The target is a phosphotransferase from Pseudomonadota.

Target sequence: MLEKREWASLIPHAGTMCLLDEVMDWDATRLHARSASHLRPDNPLRADGMLHAVNLCEYAAQAMAVHGALRGRQAGGPAQPGLLVALRDVVLRVERIDDLPRRLQVHVECLIAMPGSLQYGFRVEHRGSLLASGRAAVMLQQGR

Starting minibinder sequence: MSLLARLLQIMYDSMDPEEKKAFIKGEHPENLIFIGFNVYEKAKEAGFSEDEADEIVRKAMKNYIEKYKKRRKKR

Here is the predicted structure of the unmutated complex.
Amino acid sequence: MLEKREWASLIPHAGTMCLLDEVMDWDATRLHARSASHLRPDNPLRADGMLHAVNLCEYAAQAMAVHGALRGRQAGGPAQPGLLVALRDVVLRVERIDDLPRRLQVHVECLIAMPGSLQYGFRVEHRGSLLASGRAAVMLQQGR
Amino acid sequence: MSLLARLLQIMYDSMDPEEKKAFIKGEHPENLIFIGFNVYEKAKEAGFSEDEADEIVRKAMKNYIEKYKKRRKKR
């Protein structure tokens, strides 16, 4: 388990926009993170007091960014920032998440690695029940 | 707020209730977010404000959703 201070500087999201709390486990292909930020009133993704479940895609995107950063650091190579450029097969099992009393469990897995791009699968769970799943394409940025 | 988070909100807000039901079931165009990034960046390059760029993205996403629905009806 990694505390926020051990990975948060590796991603561009800061303050209340840094949505994840801990990295529970990770390896070369996958990462598991958890968060209670959906319960915080100052979550910047809230609109009229509600946090729409579509925002779970942002949670997943941040987990992918952390995974890529940790993986890059372990390999000793230059950091390549990534941009999530596509979502597909997104399923949302709920409309809102601001009223879920336990931590969100965020899982991402790198399914395909190609030159300049990655494909991730993601799922987000609450108390063992699926809230969201999908796939994302990440384009790696050059010249960095 | 990150650009991705704004584009997700614009995308979701561009959908009527039936389109939202379809989205929840995974029945949505794959490239909406990519279209959003490209349109937003081009609008910013053209000198539009963030609010203007958001509106241009909204219109582009609505048009793409409509094209997607027409292709599905033909099956």

All structures and binding effects described here are computed rather than measured, and the predictions may be mistaken.

## Trial 1: F23V+I24V

The first parent, meaning the best design so far, is the starting minibinder. F23V+I24V shrinks neighboring side chains in its second helix, where F23 lies against target V54, V90 and L92, and I24 against L92. The variant ranks about level with the parent and is not kept. V23 reaches only L92, V24 shifts to target R93, and binder Y12 loses target V54. The contacts do not explain why these losses cost so little.

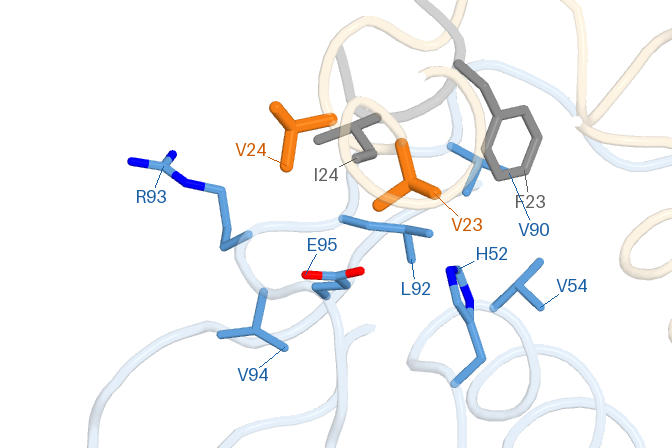
F23V+I24V near target V54, V90, L92 and R93, with old side chains in gray, new ones in orange and target residues in blue. Here and below, any dashes link polar atoms that lie close in one sampled model; the text counts only contacts that most of the models share.

## Trial 2: E30D

E30D shortens an acidic side chain in a binder loop, where the glutamate rests against target R88. The prediction is essentially unchanged, and the parent stays. Aspartate keeps both the negative charge and the contact with R88, which probably makes the exchange neutral here.

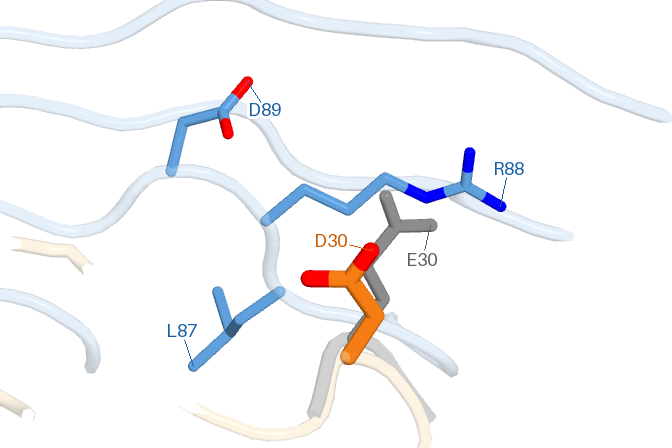
E30D beside target L87, R88 and D89.

## Trial 3: F37Y

F37Y adds a hydroxyl to a ring in the binder's third helix that contacts target L83. The variant ranks higher and becomes the parent. Y37 stays on L83, while binder H28 gains target L87 and binder I33 gains target L84 and V85. No hydrogen bond appears for the hydroxyl, so the benefit may come from a closer fit of the surrounding segment along the target strand.

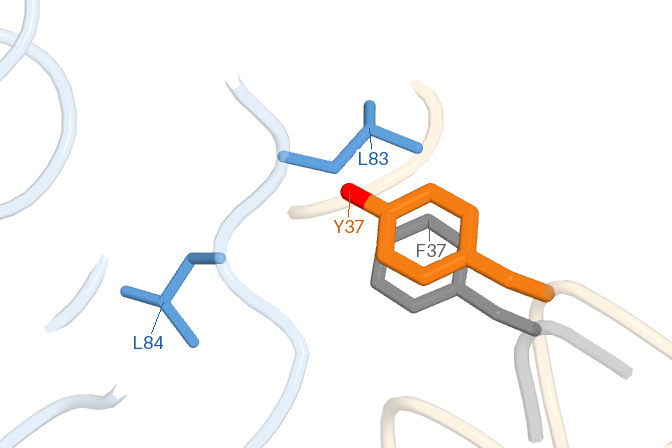
F37Y beside target L83 and L84.

## Trial 4: Q9K+K25R

Q9K+K25R alters the binder's first and second helices. Q9 has no persistent target contact in this parent, and K25 only grazes target V90. The pair comes out neither ahead nor behind in the prediction and is dropped. K9 just brushes target A47, and R25 remains marginal at V90, suggesting that neither charge finds a useful partner.

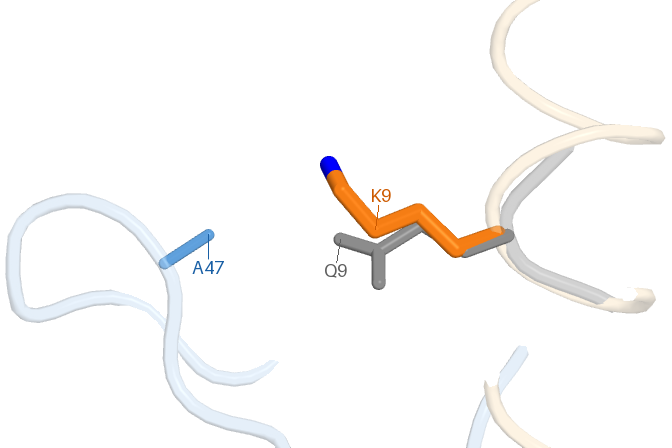
Q9K near target A47.

## Trial 5: E30D+F34L

E30D+F34L revisits the binder loop and trims a side chain in the third helix. E30 contacts target R88 and F34 contacts target V85 and M139, while their backbones hydrogen-bond to the backbones of target L87 and V85, respectively.

The combination is expected to enhance affinity and becomes the parent. Both backbone bonds persist, D30 adds a salt bridge to R88, and L34 keeps V85 but releases M139. The salt bridge is a plausible contributor, but E30D alone was neutral in the earlier parent and F34L is not tested alone, so neither can be given the credit.

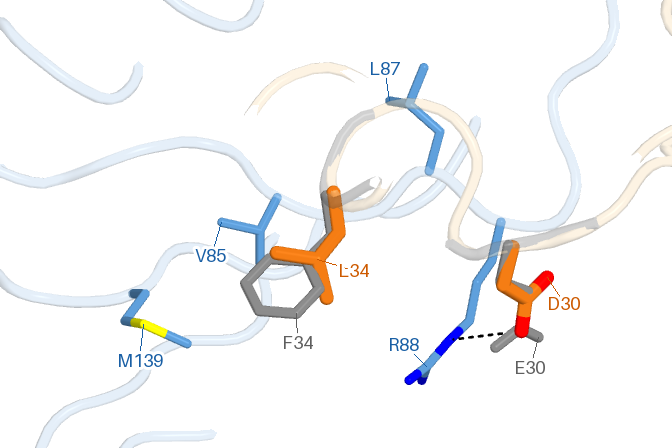
E30D+F34L with target V85, L87, R88 and M139.

## Trial 6: F23Y

F23Y places a hydroxyl on the binder ring that sits among target V54, V90 and L92. This design ranks lower and is discarded. Y23 keeps V90 and L92 but leaves V54, and binder H28 and I33 lose target L87 and L84, respectively. Valine at this position also gave up V54, with no net penalty in trial 1, so the likelier problem is fitting a larger, more polar group into a hydrophobic patch.

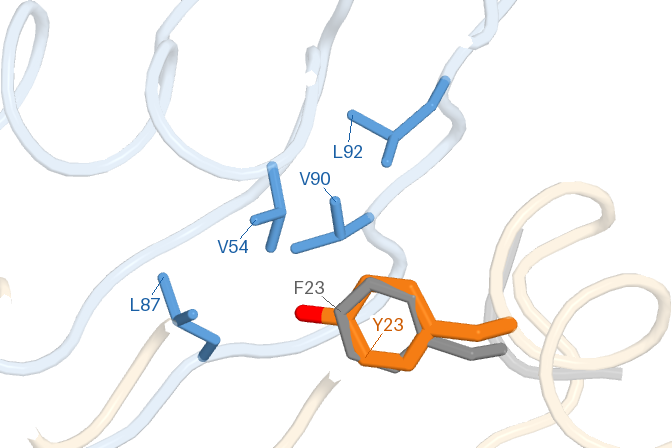
F23Y among target V54, L87, V90 and L92.

## Trial 7: A5I+H28R

A5I+H28R enlarges binder side chains at separate sites. A5, in the first helix, sits against target E58. The loop residue H28 contacts target L87, R88 and V90 and hydrogen-bonds to the V90 backbone.

The variant comes out far behind in the prediction and is not kept. It cannot be placed reliably on the target, so its contacts are unknown. Isoleucine may crowd E58, or arginine may fit poorly beside the like-charged R88, but the trial cannot separate these possibilities.

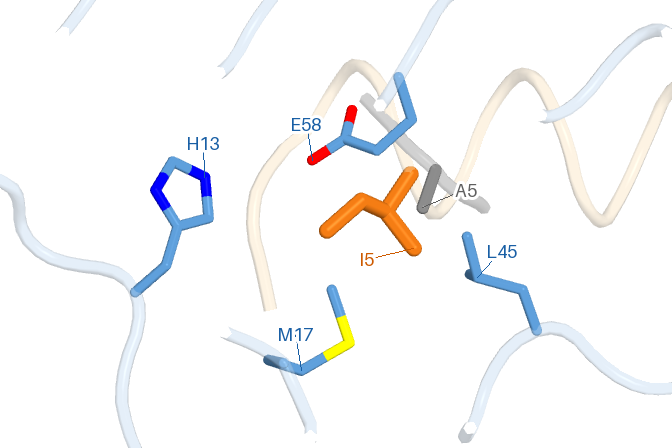
A5I near target H13, M17, L45 and E58.

## Trial 8: N63K

N63K introduces a positive charge in the binder's fourth helix, where the asparagine has no lasting contact with the target. The substitution is expected to reduce affinity, and the parent is retained. K63 does not engage the target either, yet binder G26 and D30 lose their backbone bonds to target V90 and L87, and binder H28 loses target R88. The effect seems indirect, and the contacts do not reveal how it reaches the loop.

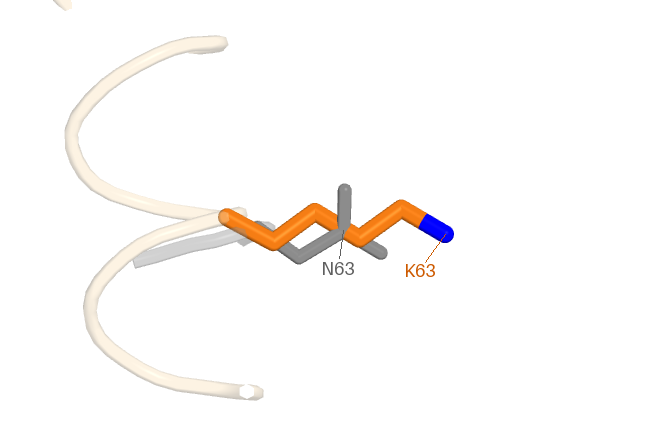
N63K, with no target residue close enough to be drawn.

## Trial 9: L4I+Q9W

L4I+Q9W changes the binder's first helix, where L4 lies on target L84 and Q9, in the current parent, hydrogen-bonds to the backbone of target L45. The pair ranks far lower and is set aside. No dependable binding geometry emerges. A bulky tryptophan may be unable to replace the glutamine's hydrogen bond, and isoleucine, which branches nearer the backbone than leucine, may fit L84 less well. Either or both could be responsible.

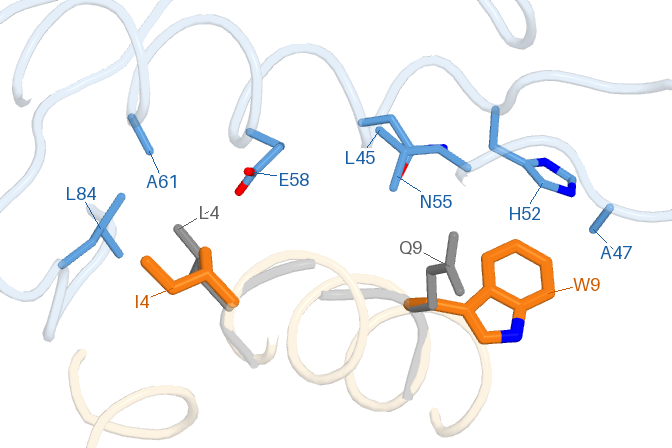
L4I+Q9W near target L45, N55, E58 and L84.

## Trial 10: A5N

A5N replaces the binder's methyl group against target E58 with a larger, polar side chain. A large reduction in affinity is expected, so the parent stands. The model again leaves the binder's placement uncertain. This single substitution shows that position 5 is sensitive in its own right. Together with the A5I variant, it suggests that there is little room beyond alanine, although asparagine's weaker preference for helices may also matter.

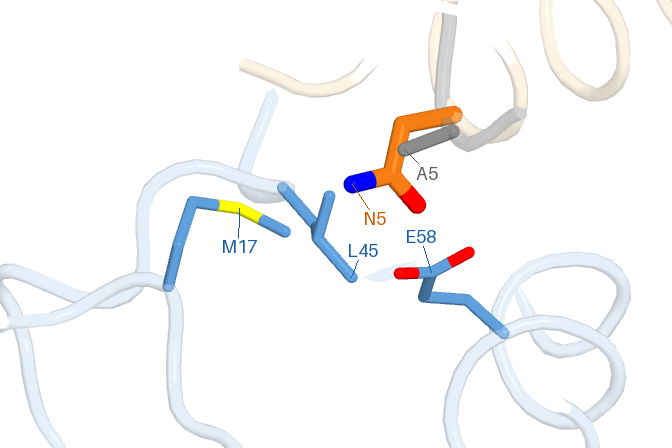
A5N near target M17, L45 and E58.

## Trial 11: I24L

I24L exchanges isomers in the binder's second helix. I24 touches the side chain of target L92 and shares a backbone hydrogen bond with that residue. The variant falls behind the parent in the prediction and is dropped. L24 keeps the side-chain contact but loses the bond, so its different shape may shift the backbone without adding a compensating interaction.

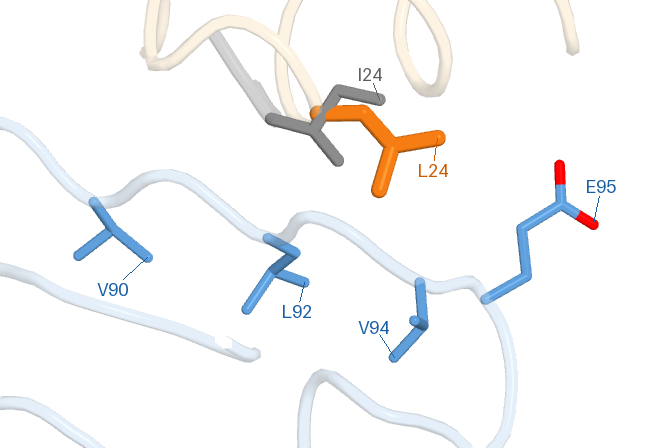
I24L beside target V90, L92, V94 and E95.

## Trial 12: D30M

D30M removes the negative charge from this binder loop position. D30 lies against target R88, forms a salt bridge with it and makes a backbone bond to target L87. Methionine ranks lower and is not carried forward.

M30 has no stable target contact, and binder H28 loses target L87, R88 and its hydrogen bond to the V90 backbone. Binder N31 picks up target A86, evidently too little to compensate. The acidic residue probably helps hold the whole loop against the target.

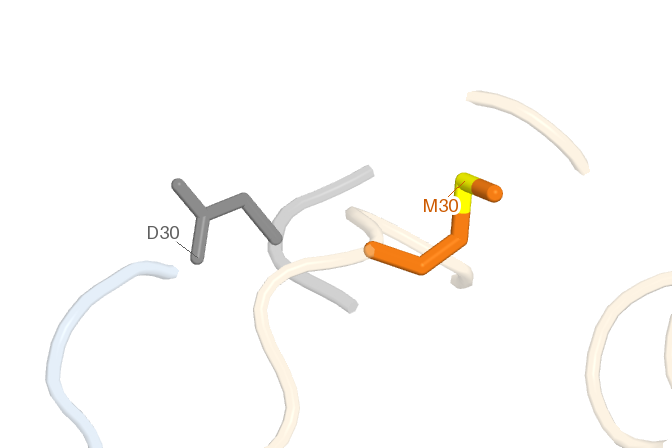
D30M, with the old binder overlaid on the new pose and no target residue close enough to be drawn.

## Trial 13: D30L

D30L puts a branched hydrocarbon, closer to aspartate in shape, in place of the binder's link to target L87 and R88. It is expected to reduce affinity, leaving the parent unchanged. L30 makes no consistent contact, and binder H28 sheds the same interactions as in trial 12. The similar response to both hydrophobic residues points to the lost carboxylate as the likely cause.

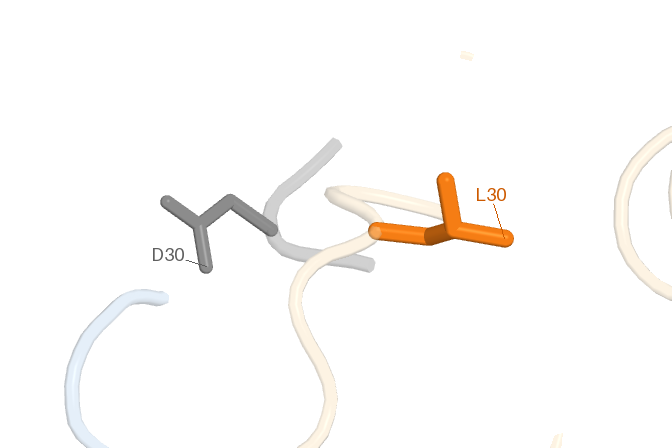
D30L, with the old binder overlaid on the new pose and no target residue near enough to show.

## Trial 14: I24R

I24R introduces a long, positively charged side chain where the binder's isoleucine contacts target L92 and hydrogen-bonds to it through the backbone. The variant ranks far higher and becomes the parent. R24 preserves both interactions and extends to target E95, forming a salt bridge. Arginine probably suits this site because its aliphatic stem covers L92 while its charged tip reaches an acid that isoleucine, leucine and valine leave unpaired.

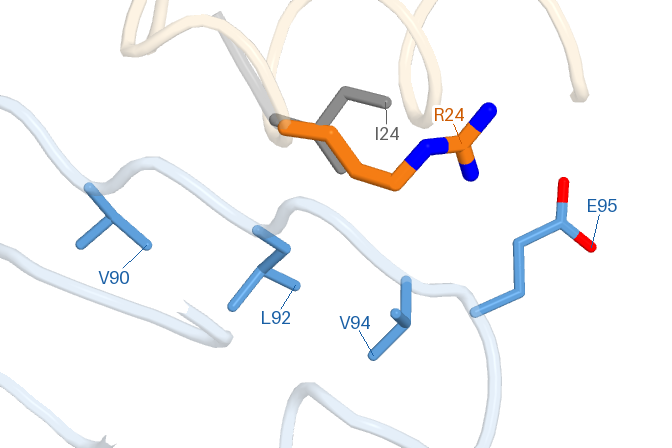
I24R with target V90, L92, V94 and E95.

## Trial 15: Y12D+R24N

Y12D+R24N puts short polar residues in the binder's first and second helices. Y12 covers target V54, while R24 engages target L92 and E95. In the prediction the pair finishes far behind, and it is not kept.

N24 still touches L92 but loses the backbone bond and all contact with E95. D12 remains against V54, which gains binder L8 and loses binder F23. Losing the salt bridge probably matters, but placing a charge against a hydrophobic valine may also contribute.

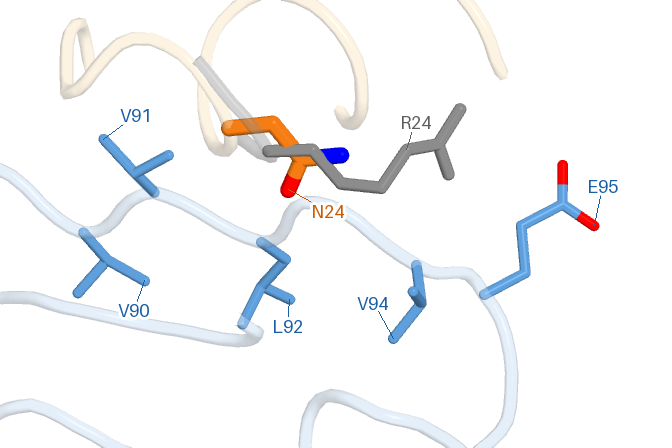
R24N near target V90, L92 and E95.

## Trial 16: R24V+H28N

R24V+H28N shortens the binder side chain that spans target L92 and E95 and replaces the loop histidine that contacts target L87, R88 and V90. The combination is expected to reduce affinity greatly, and the parent is retained.

V24 keeps its contact and backbone bond with L92 but cannot reach E95, and N28 makes no sustained contact. Binder I33 also loses target L84, while binder Y12 gains target H52. Both substitutions remove interactions, so the penalty may be shared.

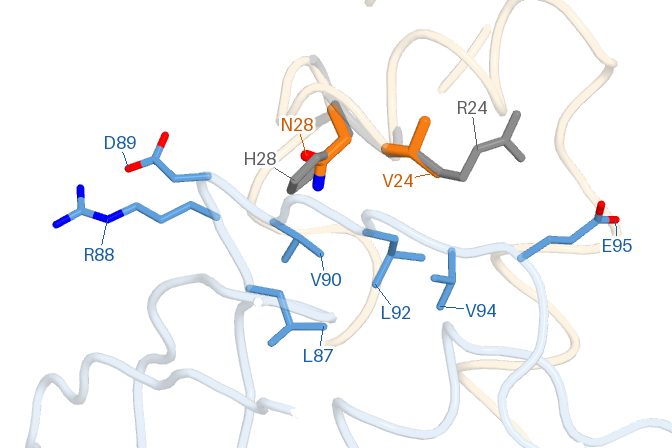
R24V+H28N near target L87, R88, V90, L92 and E95.

## Final design and target preferences

The best design is the variant from trial 14. It carries I24R+E30D+F34L+F37Y and ranks far higher than the starting minibinder, with a confidently predicted interface.

Final sequence: MSLLARLLQIMYDSMDPEEKKAFRKGEHPDNLILIGYNVYEKAKEAGFSEDEADEIVRKAMKNYIEKYKKRRKKR

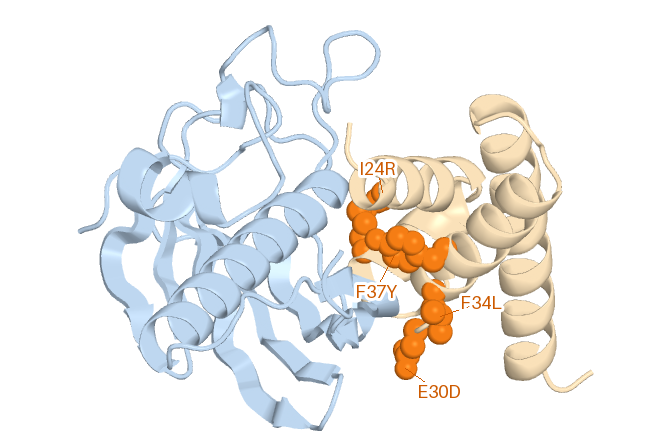
The final complex, with the target in pale blue, the binder in pale orange and side chains that differ from the start as orange spheres.

The predictions favor a binder that follows the target from L83 to E95, with backbone hydrogen bonds from binder L34, D30, G26 and R24 to target V85, L87, V90 and L92, respectively. Arginine at binder position 24, paired with target E95, gives the clearest gain. Position 30 favors an acid beside target R88, although that salt bridge does not appear in every model, including the final one. Histidine at 28 appears to support the same loop, but its replacements were tested only in pairs.

Hydrophobic contacts complete the modelled interface. Binder F23 covers target V54, V90 and L92, while binder I33, L34 and Y37 line target L83 to V85, with tyrosine preferred over phenylalanine at 37. In the binder's first helix, L4 meets target L84, a small A5 and L8 sit against target E58, Q9 hydrogen-bonds to target L45 and N55, and Y12 covers target V54.

The predictions disfavor enlarging binder A5, placing tyrosine at 23, shortening R24 and making position 30 hydrophobic. They also disfavor lysine at 63, even though that position lies outside the interface.